# Side-chain changes in a minibinder for the bacterial UPF0102 protein UT18_C0016G0015

Target sequence: MSEKSQNKNKGSIGEDLACAYLESKGYEILERNFRSRFGEIDIVAKEGGTVCIVEVKWRKNSKFGSAADAVDAKKQLKLMRMAKEYYLRRNLVGPIRIDVVAIDGDGQSINLIRNAVFEY

Starting binder: MTYEERKEIQRTELFFLAHMAINMFEKLVEHYENSPDANSPKTKEIIKKLKEFIEGLKERIEELLKASIEEIDAVKEKIEAILEQYKELLQ

The predicted pose of the binder on its target:
Amino acid sequence: MSEKSQNKNKGSIGEDLACAYLESKGYEILERNFRSRFGEIDIVAKEGGTVCIVEVKWRKNSKFGSAADAVDAKKQLKLMRMAKEYYLRRNLVGPIRIDVVAIDGDGQSINLIRNAVFEY
Amino acid sequence: MTYEERKEIQRTELFFLAHMAINMFEKLVEHYENSPDANSPKTKEIIKKLKEFIEGLKERIEELLKASIEEIDAVKEKIEAILEQYKELLQ
């Protein structure tokens, strides 16, 4: 019970922090918690004319910093599938990209990574 | 993994490759349009080609989403040709 409750609270807190941060950077929040067959998109936002699929990543303590910061190839593919589903379901025409908001363990540092790199 | 599953993954990866390229080209167009030599014939030609690449990639995205599994490789080649022309533009 408490571990599941804490995880929900931390996830919700992380999303709230990310939304506030994105708004401070001029993003418009379009949706939160979009459900797809491949998982849930945390935040959908817009910067200028670009729709941004935003993944909120919690960078935990230093024990797992580098491992937690690593971009998981399975997660990348999952995000791309969810973003393509969103594009089709919302009949988007303009550009779309994937952004990452990384929050450190105490919430004092937030980094925005625009157009997060997938191998090309 | 089945052939069909591999091809659907390829479609998804190509979809994002094309969008990433469009995003990059749009930033480059803005960069050149704001440069001190924006009105030079050389810079105007670069801007024109970048805009052509953007429109070509938009067309390829539409084509990719409608493509049959057998057609994905042909669309891939068209996307790669645009990216190769961009690399040559920078030379």

All structures and binding outcomes described here are predicted by computation, and none has been measured in an assay.

## The first helix and its flanking contacts

Following M1L/N23E, the target is predicted to be bound less well than by the starting binder, which serves as the working design. Binder Met1 has no stable contact, whereas Asn23 hydrogen-bonds to the backbone of Ile96 in a target strand. Glutamate is longer, charged and unable to donate a hydrogen bond, so it may suit that backbone poorly. The mutant cannot be placed reliably, however, and neither change is tested alone.

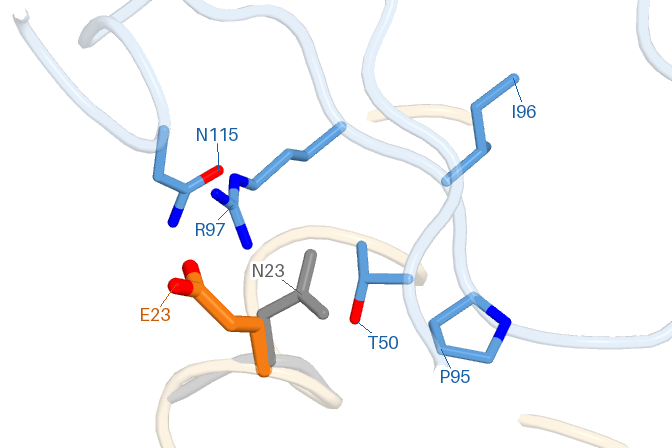
N23E on the earlier pose near target Pro95, Ile96 and Asn115, with the old side chain gray, the new one orange and target residues blue. In every panel, a dashed line is a polar contact in that particular model; the text follows the consensus of the predictions, so the two can differ.

The predicted consequence of M20L/E26W is greatly weakened binding. Binder Met20 only grazes target Asn115, and Glu26 only grazes Pro95. A branched leucine or a bulky tryptophan might crowd the interface, but such light contacts do not explain so large a loss.

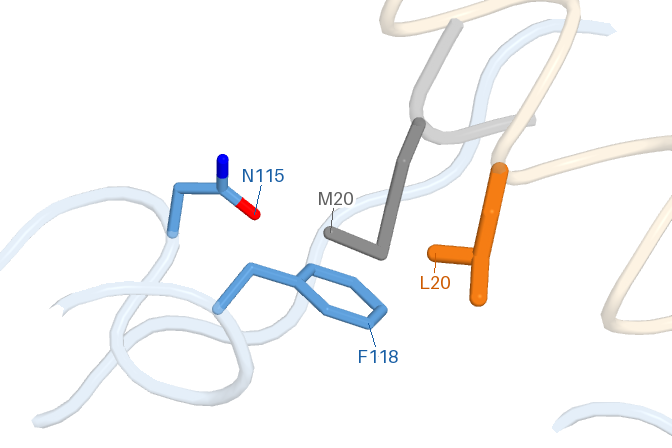
M20L beside target Asn115 and Phe118.

Predicted binding, given R11W/F16L, drops. Replacing binder Arg11 removes a positive charge close to target Lys84, which in principle relieves repulsion. Binder Phe16, however, rests in a hydrophobic pocket formed by target Met80, Ala83 and Ile98, which leucine may fill less completely. No dependable pose emerges to test this reading.

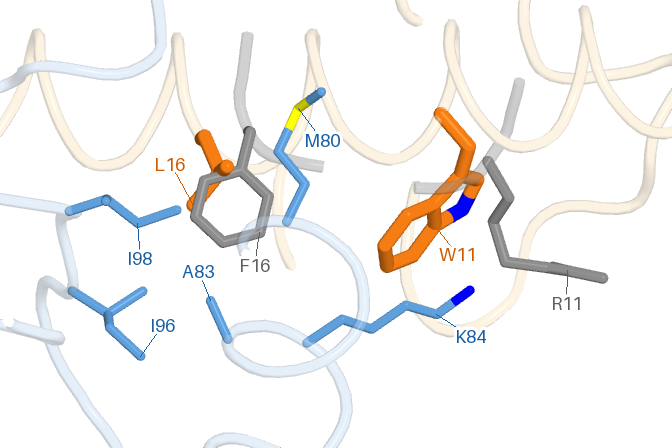
F16L and R11W with target Met80, Ala83, Lys84, Ile96 and Ile98.

If the binder takes on L17F/L83V, its engagement with the target is expected to be preserved. Binder Phe17 lies against target Tyr120 as leucine did, and position 83, in the third helix, makes no lasting contact with either side chain. Elsewhere, binder Met20 gains packing against target Phe118 while Asn23 loses its backbone hydrogen bond, effects that may offset each other. The working design stays as it is.

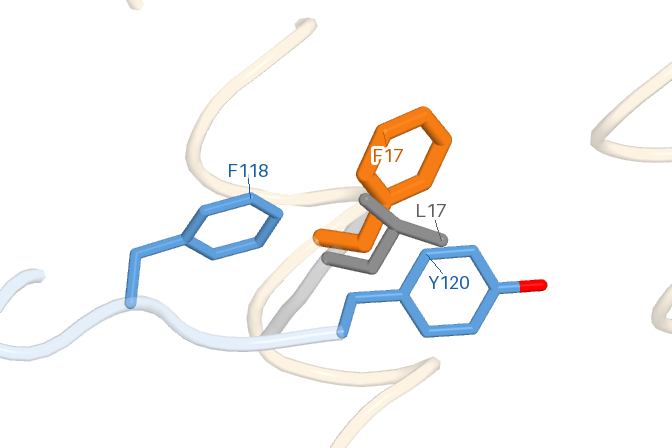
L17F beside target Phe118 and Tyr120.

## The target helix around Met80 and Lys84

The computed verdict on I9L/F16N is sharply reduced binding. Leucine retains the hydrophobic character of binder Ile9, which packs against target Leu77. Asparagine at position 16 is the more drastic change, offering a small polar amide to a nonpolar pocket. It is the likelier cause, although the mutant's position on the target is uncertain.

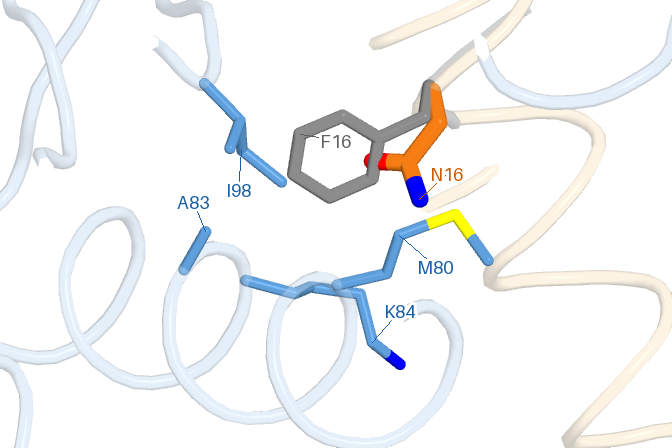
F16N on the earlier pose, with target Met80, Ala83, Lys84 and Ile98.

With F15Y/M20S, the modelled hold on the target loosens greatly, and no clear pose remains. Binder Phe15 lies against target Lys84, Tyr87 and Ile96, where an added hydroxyl might lack room or a partner. Serine meanwhile removes most of the nonpolar side chain at position 20. Either change could be responsible.

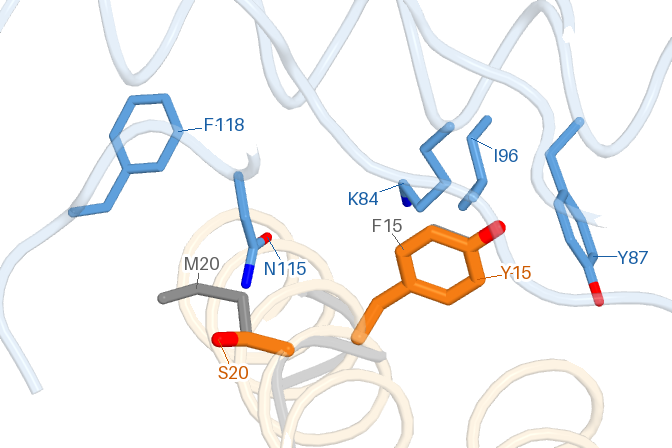
M20S and F15Y on the earlier pose, with target Lys84, Tyr87, Ile96, Asn115 and Phe118.

Following T12Q/F16W, the target is predicted to be bound far less well. Binder Thr12 fits against target Met80, Arg81 and Lys84 and hydrogen-bonds to the lysine. Both replacements are larger than the originals and may hold the binder helix away from the target helix, though the mutant yields no trustworthy geometry.

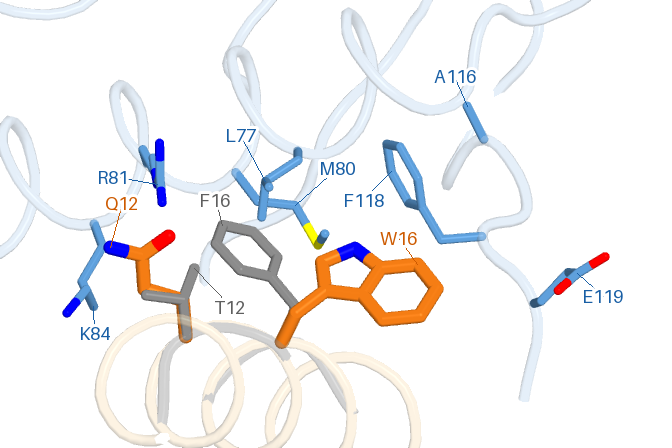
F16W and T12Q on the earlier pose, with target Met80, Arg81, Lys84 and Phe118.

The expected consequence of I9E/F16Y is much weaker binding, without a settled pose. Glutamate puts a charge where binder Ile9 met target Leu77, and tyrosine brings a hydroxyl to the pocket at Met80, Ala83 and Ile98. Burying either polar group without a partner would plausibly be costly.

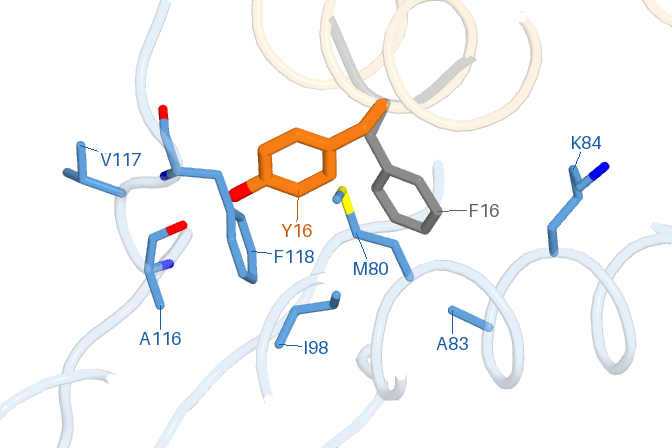
F16Y, from I9E/F16Y, on the earlier pose with target Met80, Ala83, Lys84 and Ile98.

Computed binding, given I9N/F16Y, drops steeply, and the pose is again unresolved. Binder position 9 is now neutral, so the charge of glutamate is not needed for a large loss. Suspicion falls on the shared Tyr16, but both mutants also give up a nonpolar contact with target Leu77.

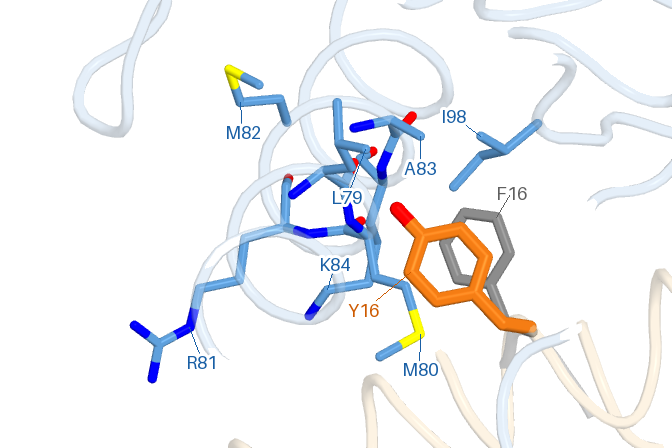
F16Y, from I9N/F16Y, on the earlier pose with target Met80, Arg81, Ala83 and Ile98.

## The surface from target Tyr87 to Phe118

If the binder takes on F15L/K27D, its engagement with the target is predicted to be greatly enhanced, and this mutant becomes the working design. The binder shifts on the target. Leu15 packs against target Tyr87 and Val93, leaving the Lys84 and Ile96 contacts of the former phenylalanine. Asp27 brushes target Asn115 and Phe118, where lysine had no persistent contact.

In the new pose, binder Thr12 moves from target Met80 and Arg81 to Tyr87 and Leu88, Glu13 meets Lys84, and Arg11 no longer sits near that like charge. The smaller leucine may let the helix settle into a better fit, but its contribution cannot be separated from that of the aspartate.

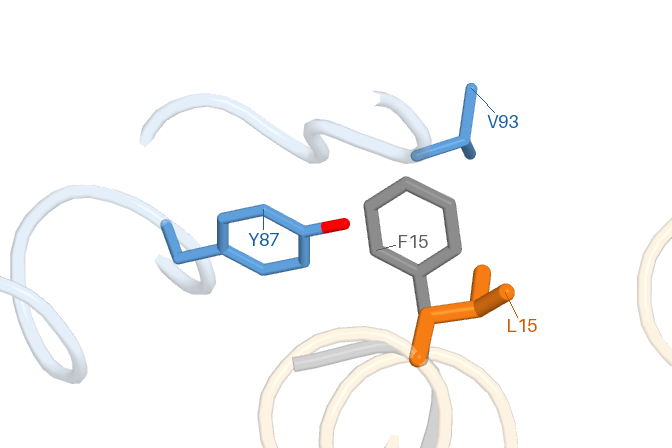
F15L beside target Tyr87 and Val93, with the old binder laid onto the new pose.

The predicted verdict on L15Y/H19S is severely reduced binding, with no reliable placement. Tyrosine restores a large ring where binder Leu15 meets target Tyr87 and Val93. Binder His19 now hydrogen-bonds to the backbone of target Val93 and Gly94 and packs on Gly94 and Pro95. Serine is probably too short to reach this loop in the same way.

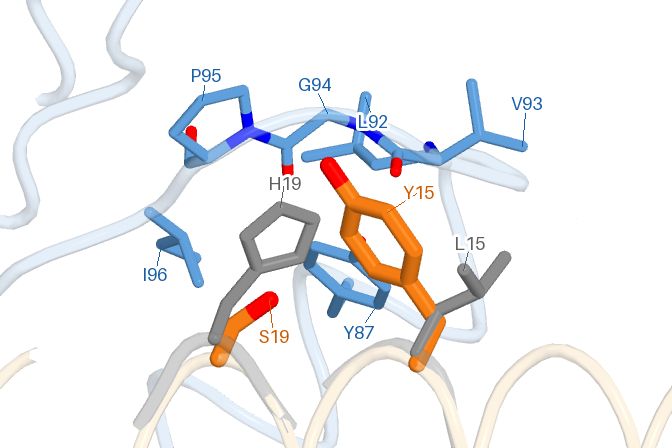
H19S and L15Y on the earlier pose, with target Tyr87, Val93, Gly94 and Pro95.

With E13P/L65A, the computed hold on the target loosens dramatically. Binder Glu13 lies against target Lys84 and Leu88, while Leu65, from the second helix, covers Val93. Proline tends to distort a helix and alanine offers little packing surface, so damage to the fold and to the interface are both plausible. The mutant's pose is too uncertain to distinguish them.

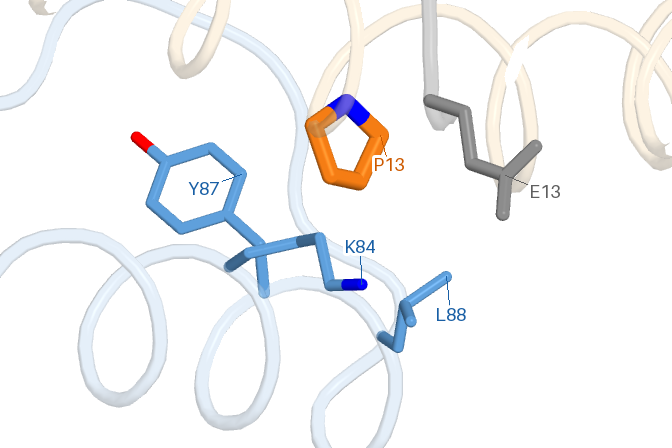
E13P beside target Lys84, Tyr87 and Leu88.

Following E13Q/M20Q, the target is expected to be bound far more weakly, in no definite orientation. Since the shift, binder Met20 sits among target Met80, Ile96, Ile98 and Phe118. Glutamine has a similar length but a polar tip, which should suit these neighbours poorly. Neutralizing binder Glu13 beside the positive target Lys84 may add to the loss.

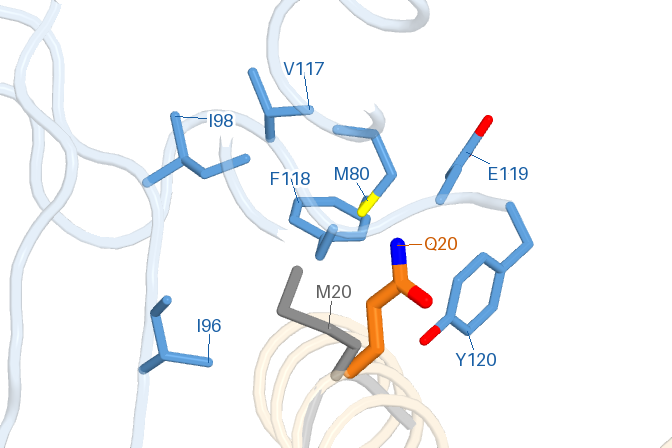
M20Q on the earlier pose, with target Met80, Ile96, Ile98 and Phe118.

The modelled consequence of H19I/M24I is a major weakening of binding. Isoleucine cannot make the side-chain hydrogen bonds of binder His19 to the target loop. At position 24, it replaces a flexible methionine against target Phe118 with a shorter, branched group. The missing hydrogen bonds are a reasonable explanation, but no credible pose is available to confirm it.

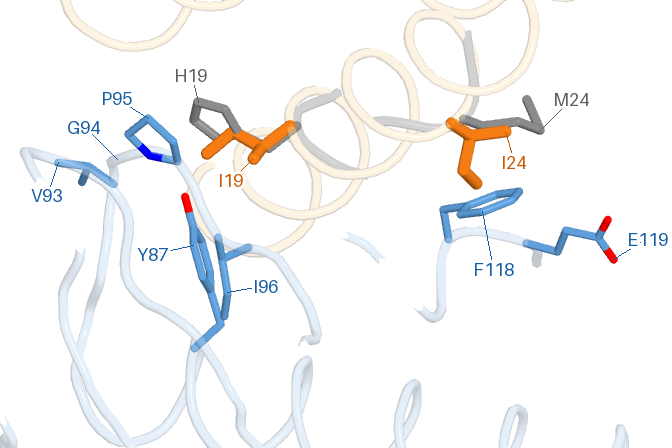
M24I and H19I on the earlier pose, with target Val93, Gly94, Pro95 and Phe118.

Predicted binding, given F16L/H19M, falls sharply. Binder Phe16 now contacts target Met80, Ala83, Lys84, Tyr87 and Ile96, a broad surface for leucine to cover. Methionine keeps some bulk at position 19 but lacks the ring nitrogens of histidine. The mutant is not placed with confidence, and both changes may matter.

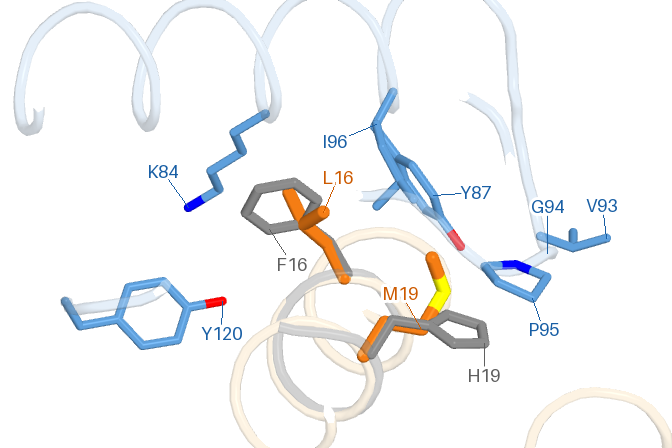
F16L and H19M on the earlier pose, with target Lys84, Tyr87, Gly94, Pro95 and Ile96.

## The target's terminal loop and the Val93 loop

If the binder takes on I9V/M24K, its engagement with the target is expected to be enhanced, and both changes pass into the working design. Binder Val9 skims target Leu88 as isoleucine did, and Lys24 packs against Phe118 as methionine did. Lysine can lay its hydrocarbon stem on a ring while leaving its charge in water, which may suit this position. The contacts are essentially unchanged, though, and do not explain the gain.

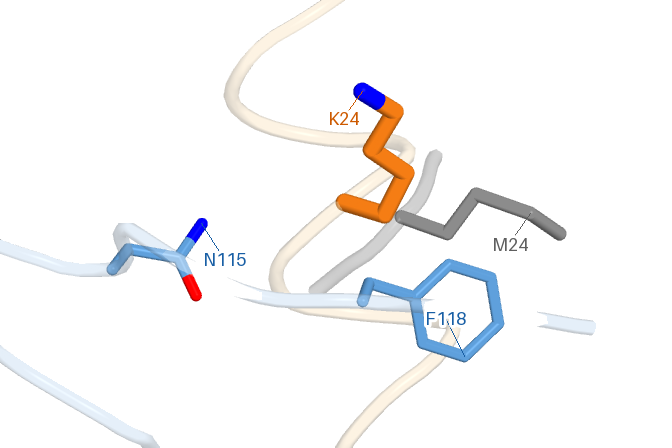
M24K beside target Asn115 and Phe118.

The computed verdict on L17R/D27G is essentially unchanged binding, so neither change is kept. Binder Arg17 gives up the leucine's contact with target Tyr120. Asp27, which in the working design hydrogen-bonds to target Asn115, becomes a glycine that only brushes it. Packing also lapses between binder Met20 and target Ile98, Ala21 and Phe118, and Leu83 and Tyr120. These contacts appear dispensable, suggesting that the main hold lies elsewhere.

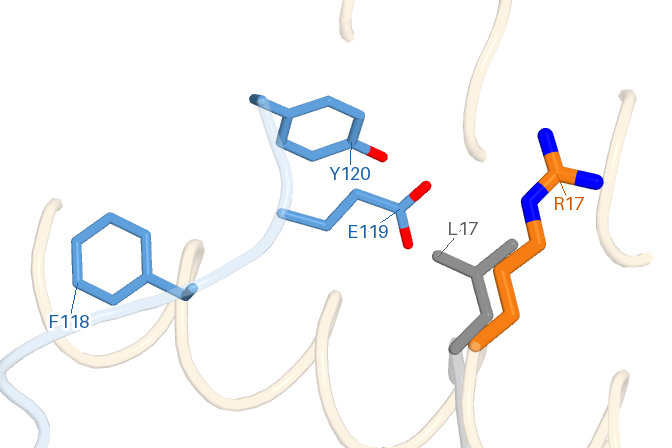
L17R beside target Phe118, Glu119 and Tyr120.

With F16V/H19V, the predicted hold on the target loosens greatly, and the pose becomes indeterminate. Valine is probably too small to replace binder Phe16 in its pocket, and it cannot reproduce the hydrogen bonds of His19 to target Val93 and Gly94. Two valines may also make the first helix less stable.

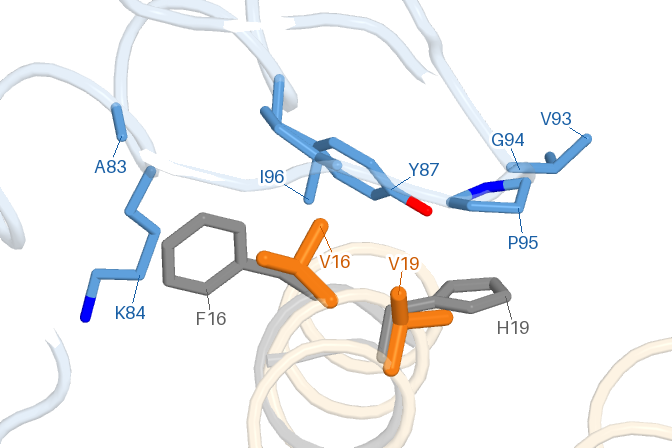
F16V and H19V on the earlier pose, with target Ala83, Tyr87, Val93, Gly94 and Ile96.

Following L15K/L83I, the target is predicted to be bound less well than by the working design. Binder Lys15 only grazes target Tyr87, Leu92 and Val93, whereas leucine packed against Tyr87 and Val93. Ile83 keeps the contact with target Tyr120. Binder Glu80 gains a hydrogen bond to that tyrosine, and Lys87 trades packing on it for a bond to its backbone. The likeliest reading is that these bonds do not repay the hydrophobic contact lost at position 15.

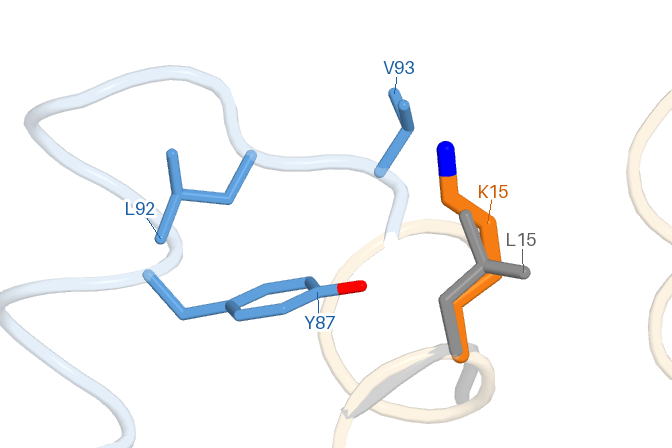
L15K beside target Tyr87, Leu92 and Val93.

## What the target asks of a binder

The best design overall carries I9V/F15L/M24K/K27D. It has a confidently modelled interface and is predicted to bind far better than the starting binder.

Final binder: MTYEERKEVQRTELLFLAHMAINKFEDLVEHYENSPDANSPKTKEIIKKLKEFIEGLKERIEELLKASIEEIDAVKEKIEAILEQYKELLQ

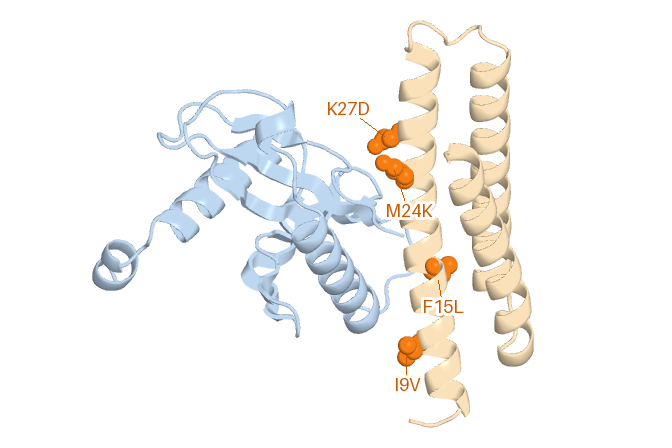
The whole final complex, with the target pale blue, the binder pale orange and side chains that differ from the start as orange spheres.

The predictions favor a binder whose first helix presents a hydrophobic centre, although every change was made in a pair and single-position preferences remain inferences. Binder Phe16 covers the target surface around Met80, Ala83, Tyr87 and Ile96, and Met20 continues that packing toward Ile98 and Phe118. Every mutant that replaces either is predicted to bind less well. Position 15 appears to suit a medium-sized aliphatic residue such as leucine against target Tyr87 and Val93, with binder Leu65 also covering the valine.

Around this centre, the predictions favor polar side chains that meet the target's backbone, chiefly binder His19 at Val93 and Gly94. Asn23 does likewise at target Ile96, though one mutant loses that bond without net cost. Compact Thr12 and acidic Glu13 fit along the target helix, the glutamate beside Lys84. The margins seem more tolerant: position 17 accepts phenylalanine or arginine, the Asp27 hydrogen bond can be spared, and the favored design has valine at 9 and lysine at 24.

The changes to avoid, on these predictions, are smaller, larger or more polar residues at position 16, polar residues at 20, tyrosine or lysine at 15, proline within the first helix, and any replacement at 19 that cannot reach and hydrogen-bond to the target loop.